# A minibinder on a bacterial nucleotidyl transferase domain

The target was a bacterial polymerase nucleotidyl transferase domain-containing protein, and its partner was a minibinder of 92 residues. All structures and binding outcomes described here were computed from models of the complex, and none was measured.

Target sequence: MKLEESLKQEILERLKPLQPEKVILFGSYAYGEPNKDSDVDVLVVTADDFIPQNFAQNMEIKLKVDRCLDGLRDRFPVDVIVHTKPMHARFVALQSAFAREILRKGIPLL

Starting design: MKYRVKIIYSLEFGPDGPNLYRVKVYRKGKKRPSARLTIDSKKGGVLISDEKGPPIVEMLKVSGKSDDEEKKVEEIAEAAVEKAKRILKARR

Computed backbone of the complex, before any changes:
Amino acid sequence: MKLEESLKQEILERLKPLQPEKVILFGSYAYGEPNKDSDVDVLVVTADDFIPQNFAQNMEIKLKVDRCLDGLRDRFPVDVIVHTKPMHARFVALQSAFAREILRKGIPLL
Amino acid sequence: MKYRVKIIYSLEFGPDGPNLYRVKVYRKGKKRPSARLTIDSKKGGVLISDEKGPPIVEMLKVSGKSDDEEKKVEEIAEAAVEKAKRILKARR
């Protein structure tokens, strides 16, 4: 199963007001074999220039992205990981298996 | 036991910052997650998101008992899912 072009365009259009630095499709829709139960996994890097110093700040960053996707997630199982720019830089620097997989095999949507 | 917990990744932000875990929780035998969590294992706090609607945001005070960090995160995740069920039921 391949990601519908209309779903890709809706994701990008809803995120447009935030002017995200990156939007990357990962997981089964990018490099696996998705089924009806699979999430559409998306990594969003926001334009923010700070590292959250506590859970509340991290929650606020996640929520502003999630609100853009209200209504869409009612219809499609979209799961979003949200980083600020410096969070993403730290994620890249970790070189975890998960980070390497996303960075090597993920599909930039933006 | 009742749940299978998958830690997706973690981020550390230094001695004074949080240890954030992104976690998916599955009921046994199910391929679709029943919950998706962001957990601060160090300073406390759990965010629970639901795929079928607006995110359910709850600052849950939940702790784990294990000295092993990943085991502690699994304990927190299971407790958070059980507590969230009670909160959602009460809100309807």

The starting design laid four strands and their loops against the target. On the binder's first strand, I8, Y9 and L11 covered a hydrophobic patch formed by target I81, F91 and F98, with Y9 also hydrogen-bonded to target H83. Binder F13, in the following loop, rested on target I51, M87 and R90.

The middle strands supplied charge: binder R22, K24 and R36 formed salt bridges within an acidic cluster of target D39, D41 and D79. Farther along, binder T38, D40, L47, P55, V57 and M59 lay against the target helix bearing F55, M59, K62 and L63. This design served as the initial running best.

## P33R

With P33R, predicted affinity for the target stayed about where it was. The binder's loop proline had only grazed target D39, whereas arginine lay against it and formed a salt bridge. That aspartate already paired with binder K24 and R36, so another cation may have had little to add. The edit was not kept.

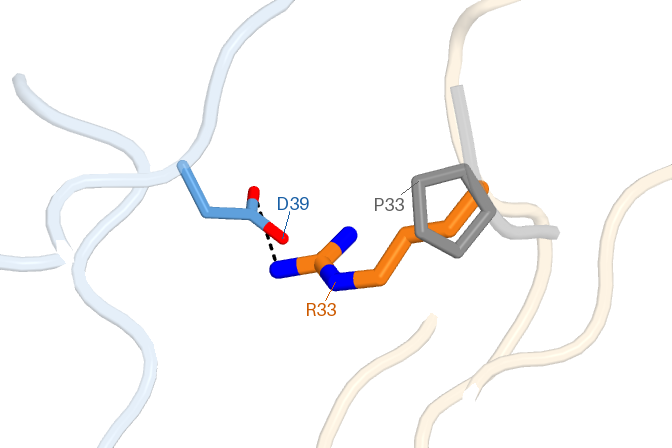
P33R beside target D39, with the old side chain in gray, the new one in orange and the target in blue. Throughout, dashed lines are the polar contacts of just the one model drawn; only those that persist from model to model count as bonds in the text.

## Y9D

In the Y9D variant, the modelled interaction with the target was weakened. The first-strand tyrosine had spread its ring over target I81, F91 and F98 while hydrogen-bonding to H83. The variant could not be placed reliably, so its contacts were unknown, but a short, charged side chain was probably a poor substitute on so nonpolar a surface. Tyrosine was retained.

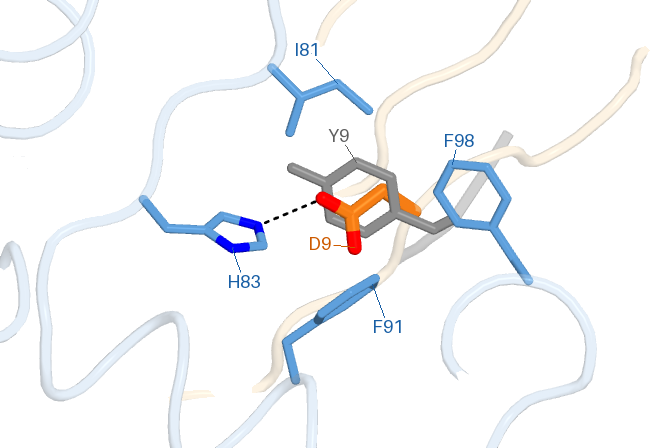
Y9D with target I81, H83, F91 and F98.

## L11I/L47M

The predicted effect of L11I/L47M on binding was neutral. On the first strand, isoleucine kept leucine's contact with target F91 and also reached H83 and R90. On the fourth, methionine met target F55, M59 and K62, just as leucine had. Both exchanges preserved hydrophobic character and approximate size, which may explain the tolerance. Neither was carried forward.

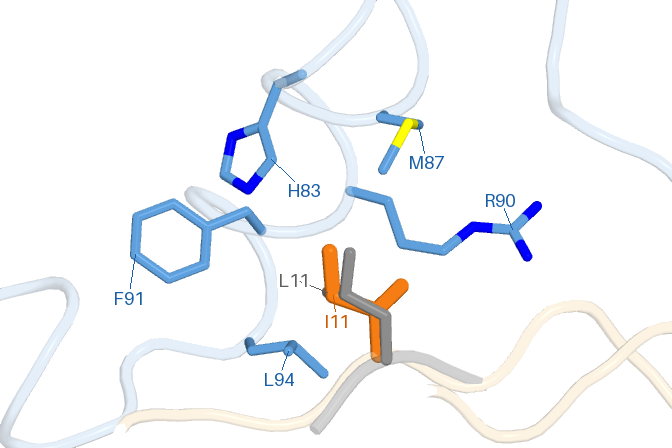
L11I among target H83, M87, R90, F91 and L94.

## G44F

For G44F, the takeaway was that computed binding held steady. Neither residue at this fourth-strand position made a lasting contact with the target, but the binder shifted. Binder Y9 lost its contacts with target I81, H83 and F91, while binder F13 gained target F91 and L94, and binder K31 reached target D37. The gains may have balanced the losses. The edit was set aside.

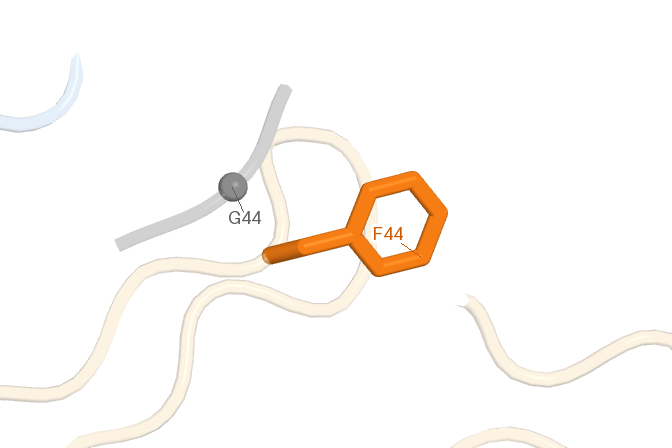
G44F, with no target residue near enough to be drawn.

## R32E

Carrying R32E, the modelled complex appeared about as stable as the running best. The binder's loop arginine had leaned on target D37, and glutamate put a like charge beside that aspartate. Both residues sat in loops, where flexibility and water could have softened the repulsion. Arginine stayed.

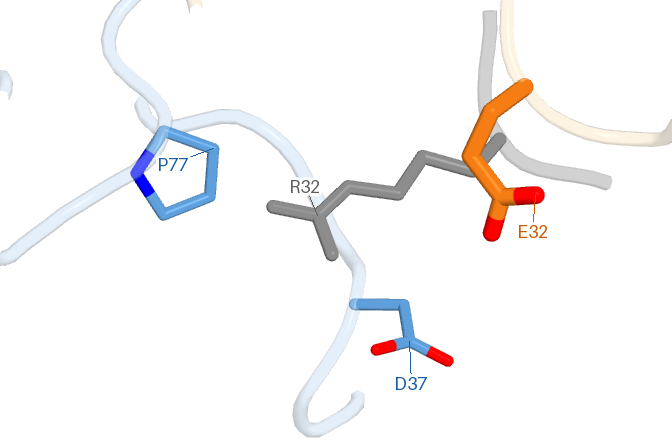
R32E with target D37 and P77.

## R36E

The R36E variant was predicted to be a worse binder than the running best. From the third strand, arginine had formed a salt bridge with target D39 and lain against D79. No dependable placement emerged for the variant, but glutamate would presumably have faced repulsion from the acidic cluster. The same charge reversal tolerated at binder position 32 was thus costly here, and the starting design remained the running best.

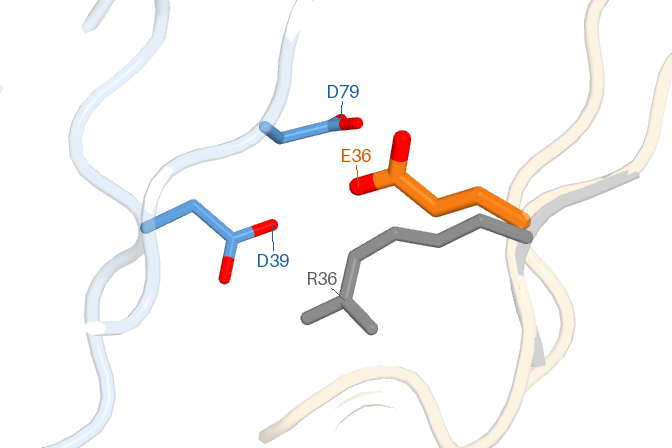
R36E with target D39 and D79, the variant superimposed on the earlier design's pose.

## F13L/L47Y

With F13L/L47Y, predicted affinity rose by a large margin. In the binder loop, L13 kept target I51 and M87, gave up R90 and reached P52. On the fourth strand, Y47 retained leucine's contacts with target F55, M59 and K62, extended to L63 and D66, and hydrogen-bonded to D66. Elsewhere, binder L11 gained target L94, binder K31 met target D37, and binder R32 hydrogen-bonded to the backbone of target K36.

Tyrosine seemed well suited to this helix, offering a ring for the nonpolar stretch and a hydroxyl for the acid beyond it. Because the edits arrived together, however, this design could not divide the credit. Both were kept in the new running best.

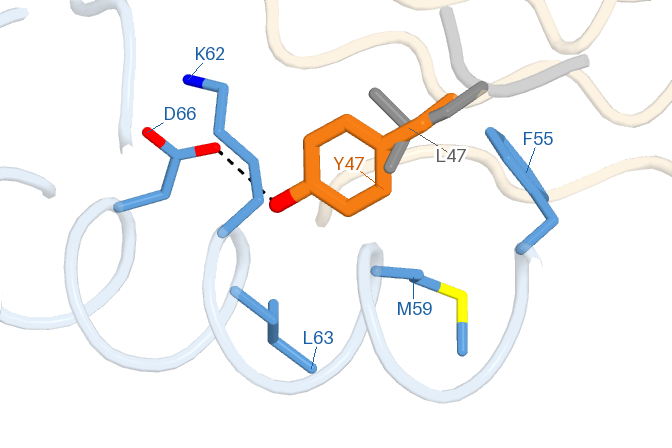
L47Y against target F55, M59, K62, L63 and D66.

## P54R

In the P54R variant, the predicted interaction was strengthened. The binder's loop proline had made no persistent contact, whereas arginine lay along target R73 and formed a salt bridge with D74. Its length and charge probably let it recruit an acid that proline could not use.

Other contacts rearranged as well. The backbone of binder K52 hydrogen-bonded to target R73, binder L11 reached target M87, and binder R36 exchanged packing against target D79 for a salt bridge. Binder R22 and K31 lost touch with target I81 and D37, respectively. P54R joined F13L and L47Y in the running best.

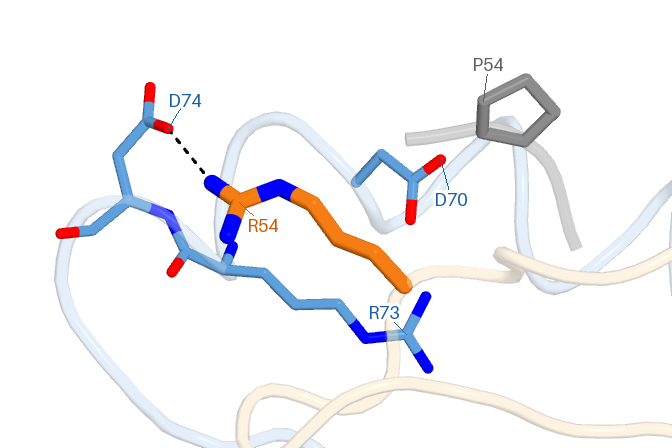
P54R with target D70, R73 and D74, the old binder superimposed on the new pose.

## Y9D/R22H

The computed effect of Y9D/R22H was neutral. Of tyrosine's partners, binder D9 kept only target F98. On the second strand, R22 had paired with target D79 while lying near the like charge of target K62; histidine instead rested on target I81. Since Y9D alone had hurt the starting design, either histidine compensated or the edits adopted since then made tyrosine less necessary. The pair was not kept.

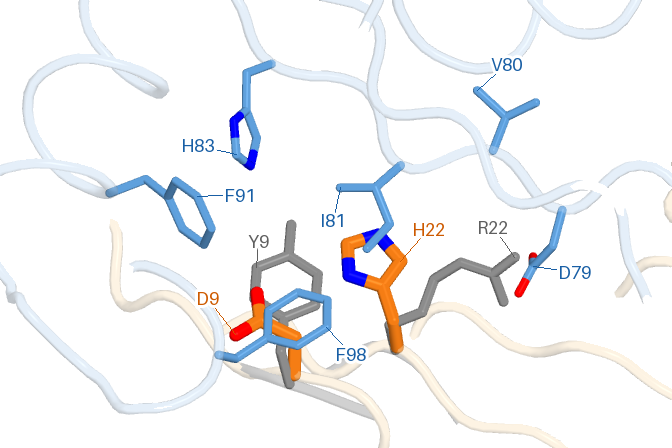
Y9D/R22H with target D79, V80, I81, H83, F91 and F98.

## K52Q/P55I

The upshot of K52Q/P55I was that predicted binding held steady. In this binder loop, glutamine preserved lysine's backbone hydrogen bonds to target R73 and V78 and its contact with P77, adding hydrogen bonds to the backbone of R73 and F76. Binder I55 kept target L63 but lacked proline's contact with D66, and binder Y47 lost its hydrogen bond to that aspartate. The trade may simply have been even, and neither edit was adopted.

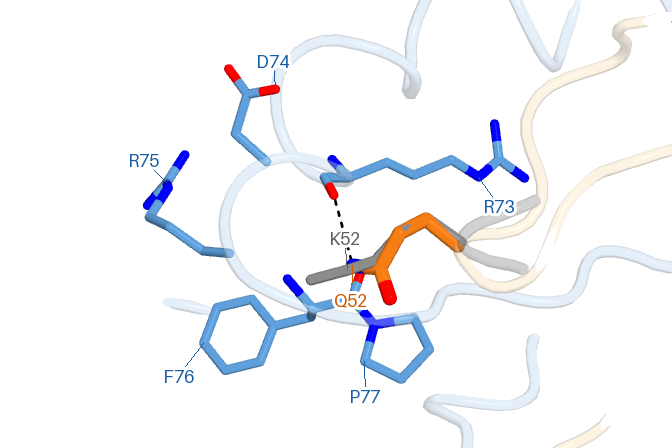
K52Q beside target R73, D74, R75, F76 and P77.

## G45D

With G45D in place, the modelled complex looked as stable as the running best. The fourth-strand glycine had scarcely reached target F55, and aspartate made fuller contact with it. Meanwhile, binder P55 lost target D66, and binder M59 lost target M59. A carboxylate offers an aromatic ring little hydrophobic surface, so the added contact was probably worth little. Glycine was retained.

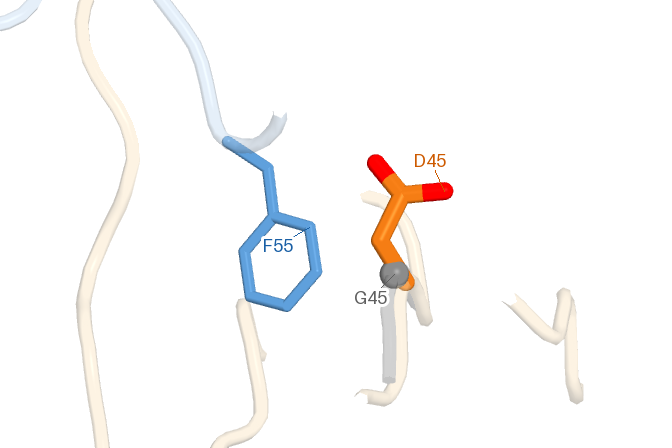
G45D beside target F55.

## V46D

The V46D variant was a poorer predicted binder than the running best. Valine and aspartate alike only brushed target F55, so direct contacts did not explain the result. Binder M59 lost target A56 and M59, while binder K24 gained packing against target D79. Valine favors strands far more than aspartate does, and the edit may have unsettled the binder's fourth strand. It was dropped.

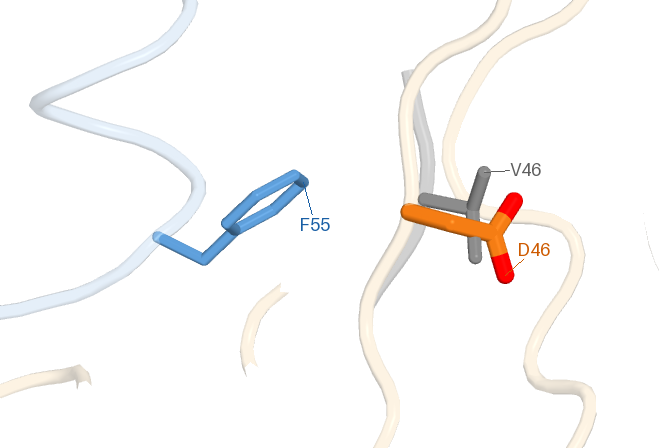
V46D beside target F55.

## L13P/R36Y

With L13P/R36Y, expected affinity fell steeply. Proline gave up leucine's packing against target I51, P52 and M87 and merely skimmed N58 and R90. Binder Y36 lay against target D39 and D79 and hydrogen-bonded to D39, but arginine's salt bridges were gone. On the first strand, binder Y9 lost its hydrogen bond to target H83 and its contact with F91, and binder L11 lost target R90.

Proline may have distorted the loop and its adjoining strand, while tyrosine left the acidic cluster less well balanced. Their shares of the loss could not be separated, and neither was kept.

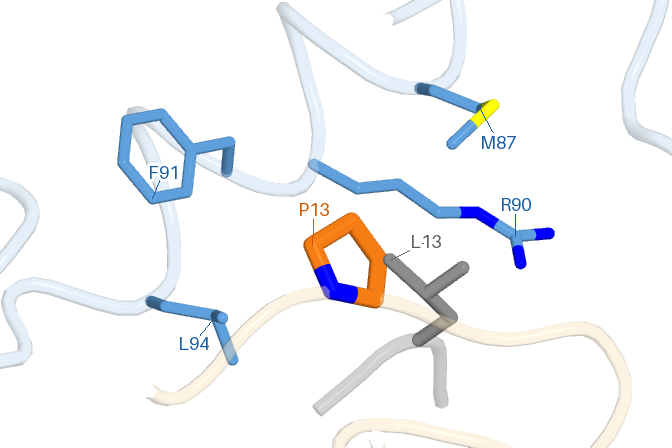
L13P with target M87, R90, F91 and L94, the old binder superimposed on the new pose.

## I8F

In the I8F variant, the computed interaction was preserved. The first-strand isoleucine had touched target F98; phenylalanine met target D79 instead, and binder Y9 gained packing against target H83. The larger side chain apparently relocated a contact without improving the overall fit. Isoleucine stayed.

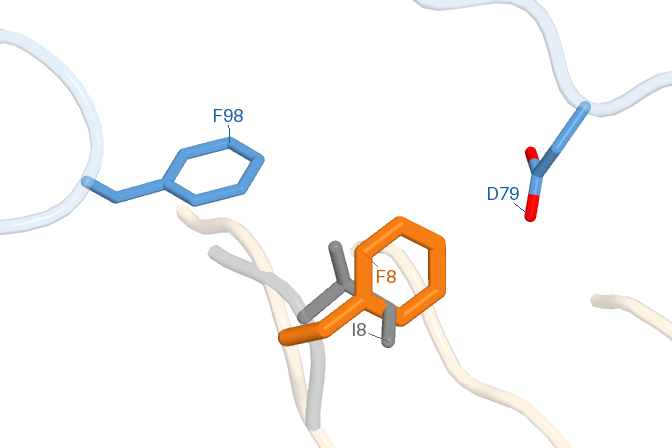
I8F with target D79 and F98.

## R22H

The predicted effect of R22H alone was positive. Arginine's salt bridge to target D79 had come with an unfavorable approach to target K62. Histidine hydrogen-bonded to D79 and lay against both D79 and I81, and binder K24 also settled against D79. Being shorter and mostly uncharged, histidine probably satisfied the aspartate without repelling the lysine. The result also supported the idea that it had offset Y9D in the earlier pair. R22H entered the running best.

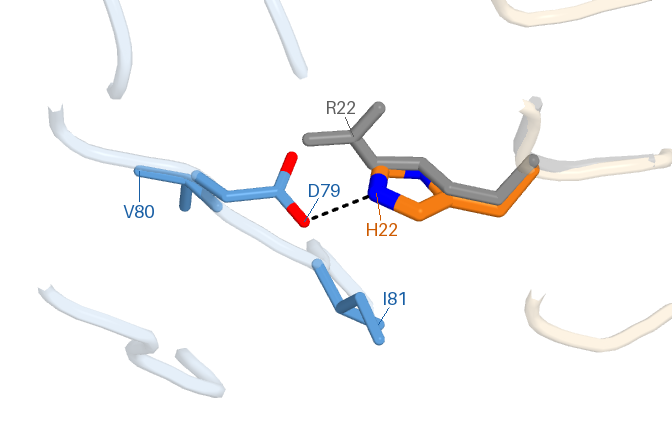
R22H with target D79, V80 and I81.

## L13F

For L13F, the finding was that modelled binding deteriorated. Leucine had rested on target P52 and M87. The restored phenylalanine met I51, M87 and R90 but missed P52, while binder L11 gained target L94. The smaller, branched side chain apparently fitted this site better, which suggested that F13L had contributed to the gain from F13L/L47Y. Leucine was retained.

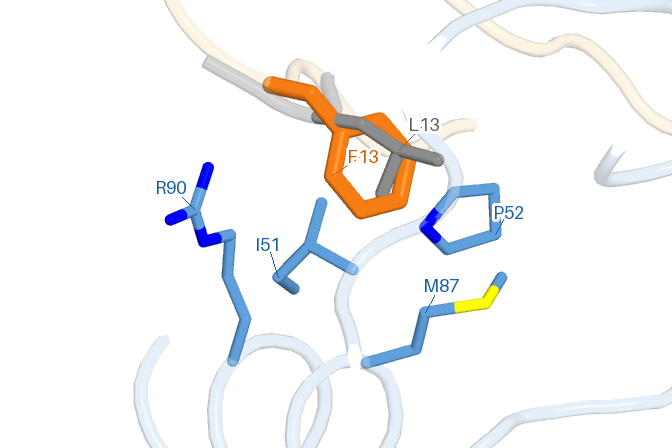
L13F among target I51, P52, M87 and R90.

## E51N

Carrying E51N, the complex was predicted to be about as stable as the running best. Both glutamate and asparagine made only glancing contact with target P77 from this binder loop, so the charge probably mattered little there. The edit was not carried forward.

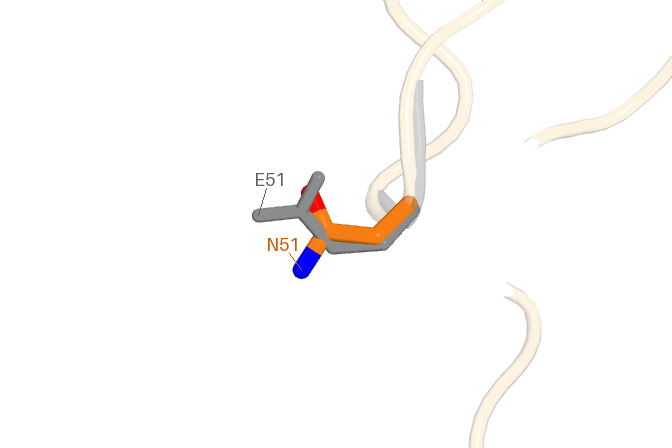
E51N, with no target residue near enough to be drawn.

## The best design and what the target favored

The best design overall carried F13L/R22H/L47Y/P54R. It was predicted to bind far better than the starting design, and its interface was modelled with confidence.

Final design: MKYRVKIIYSLELGPDGPNLYHVKVYRKGKKRPSARLTIDSKKGGVYISDEKGRPIVEMLKVSGKSDDEEKKVEEIAEAAVEKAKRILKARR

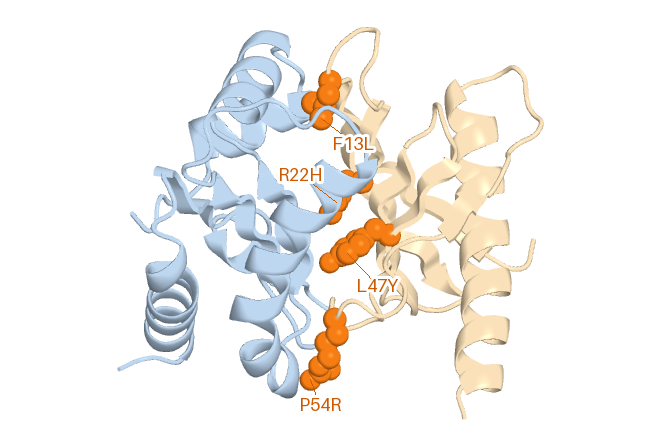
The final complex, with the target in pale blue, the binder in pale orange and the side chains that differ from the start as orange spheres.

The predictions favored hydrophobic packing on either side of a charged center. On one side, they preferred tyrosine at binder position 9 over target I81, F91 and F98, supported by nonpolar residues at 8 and 11, and leucine rather than phenylalanine at 13 against target P52 and M87. On the other, the best design used tyrosine at 47 to span the target helix from F55 to D66, although that edit was never assessed alone. At the acidic center, it placed cations at binder 24 and 36, while the predictions preferred histidine at 22, where arginine had approached target K62. They also favored arginine at binder 54, within reach of target D74.

The predictions argued against acidic residues at binder 9, 36 and 46, and most strongly against proline at 13 combined with tyrosine at 36. Extra contacts at binder 33 and 45 brought no predicted gain, a reminder that a new contact had to be weighed against the partners already present and the contacts lost elsewhere.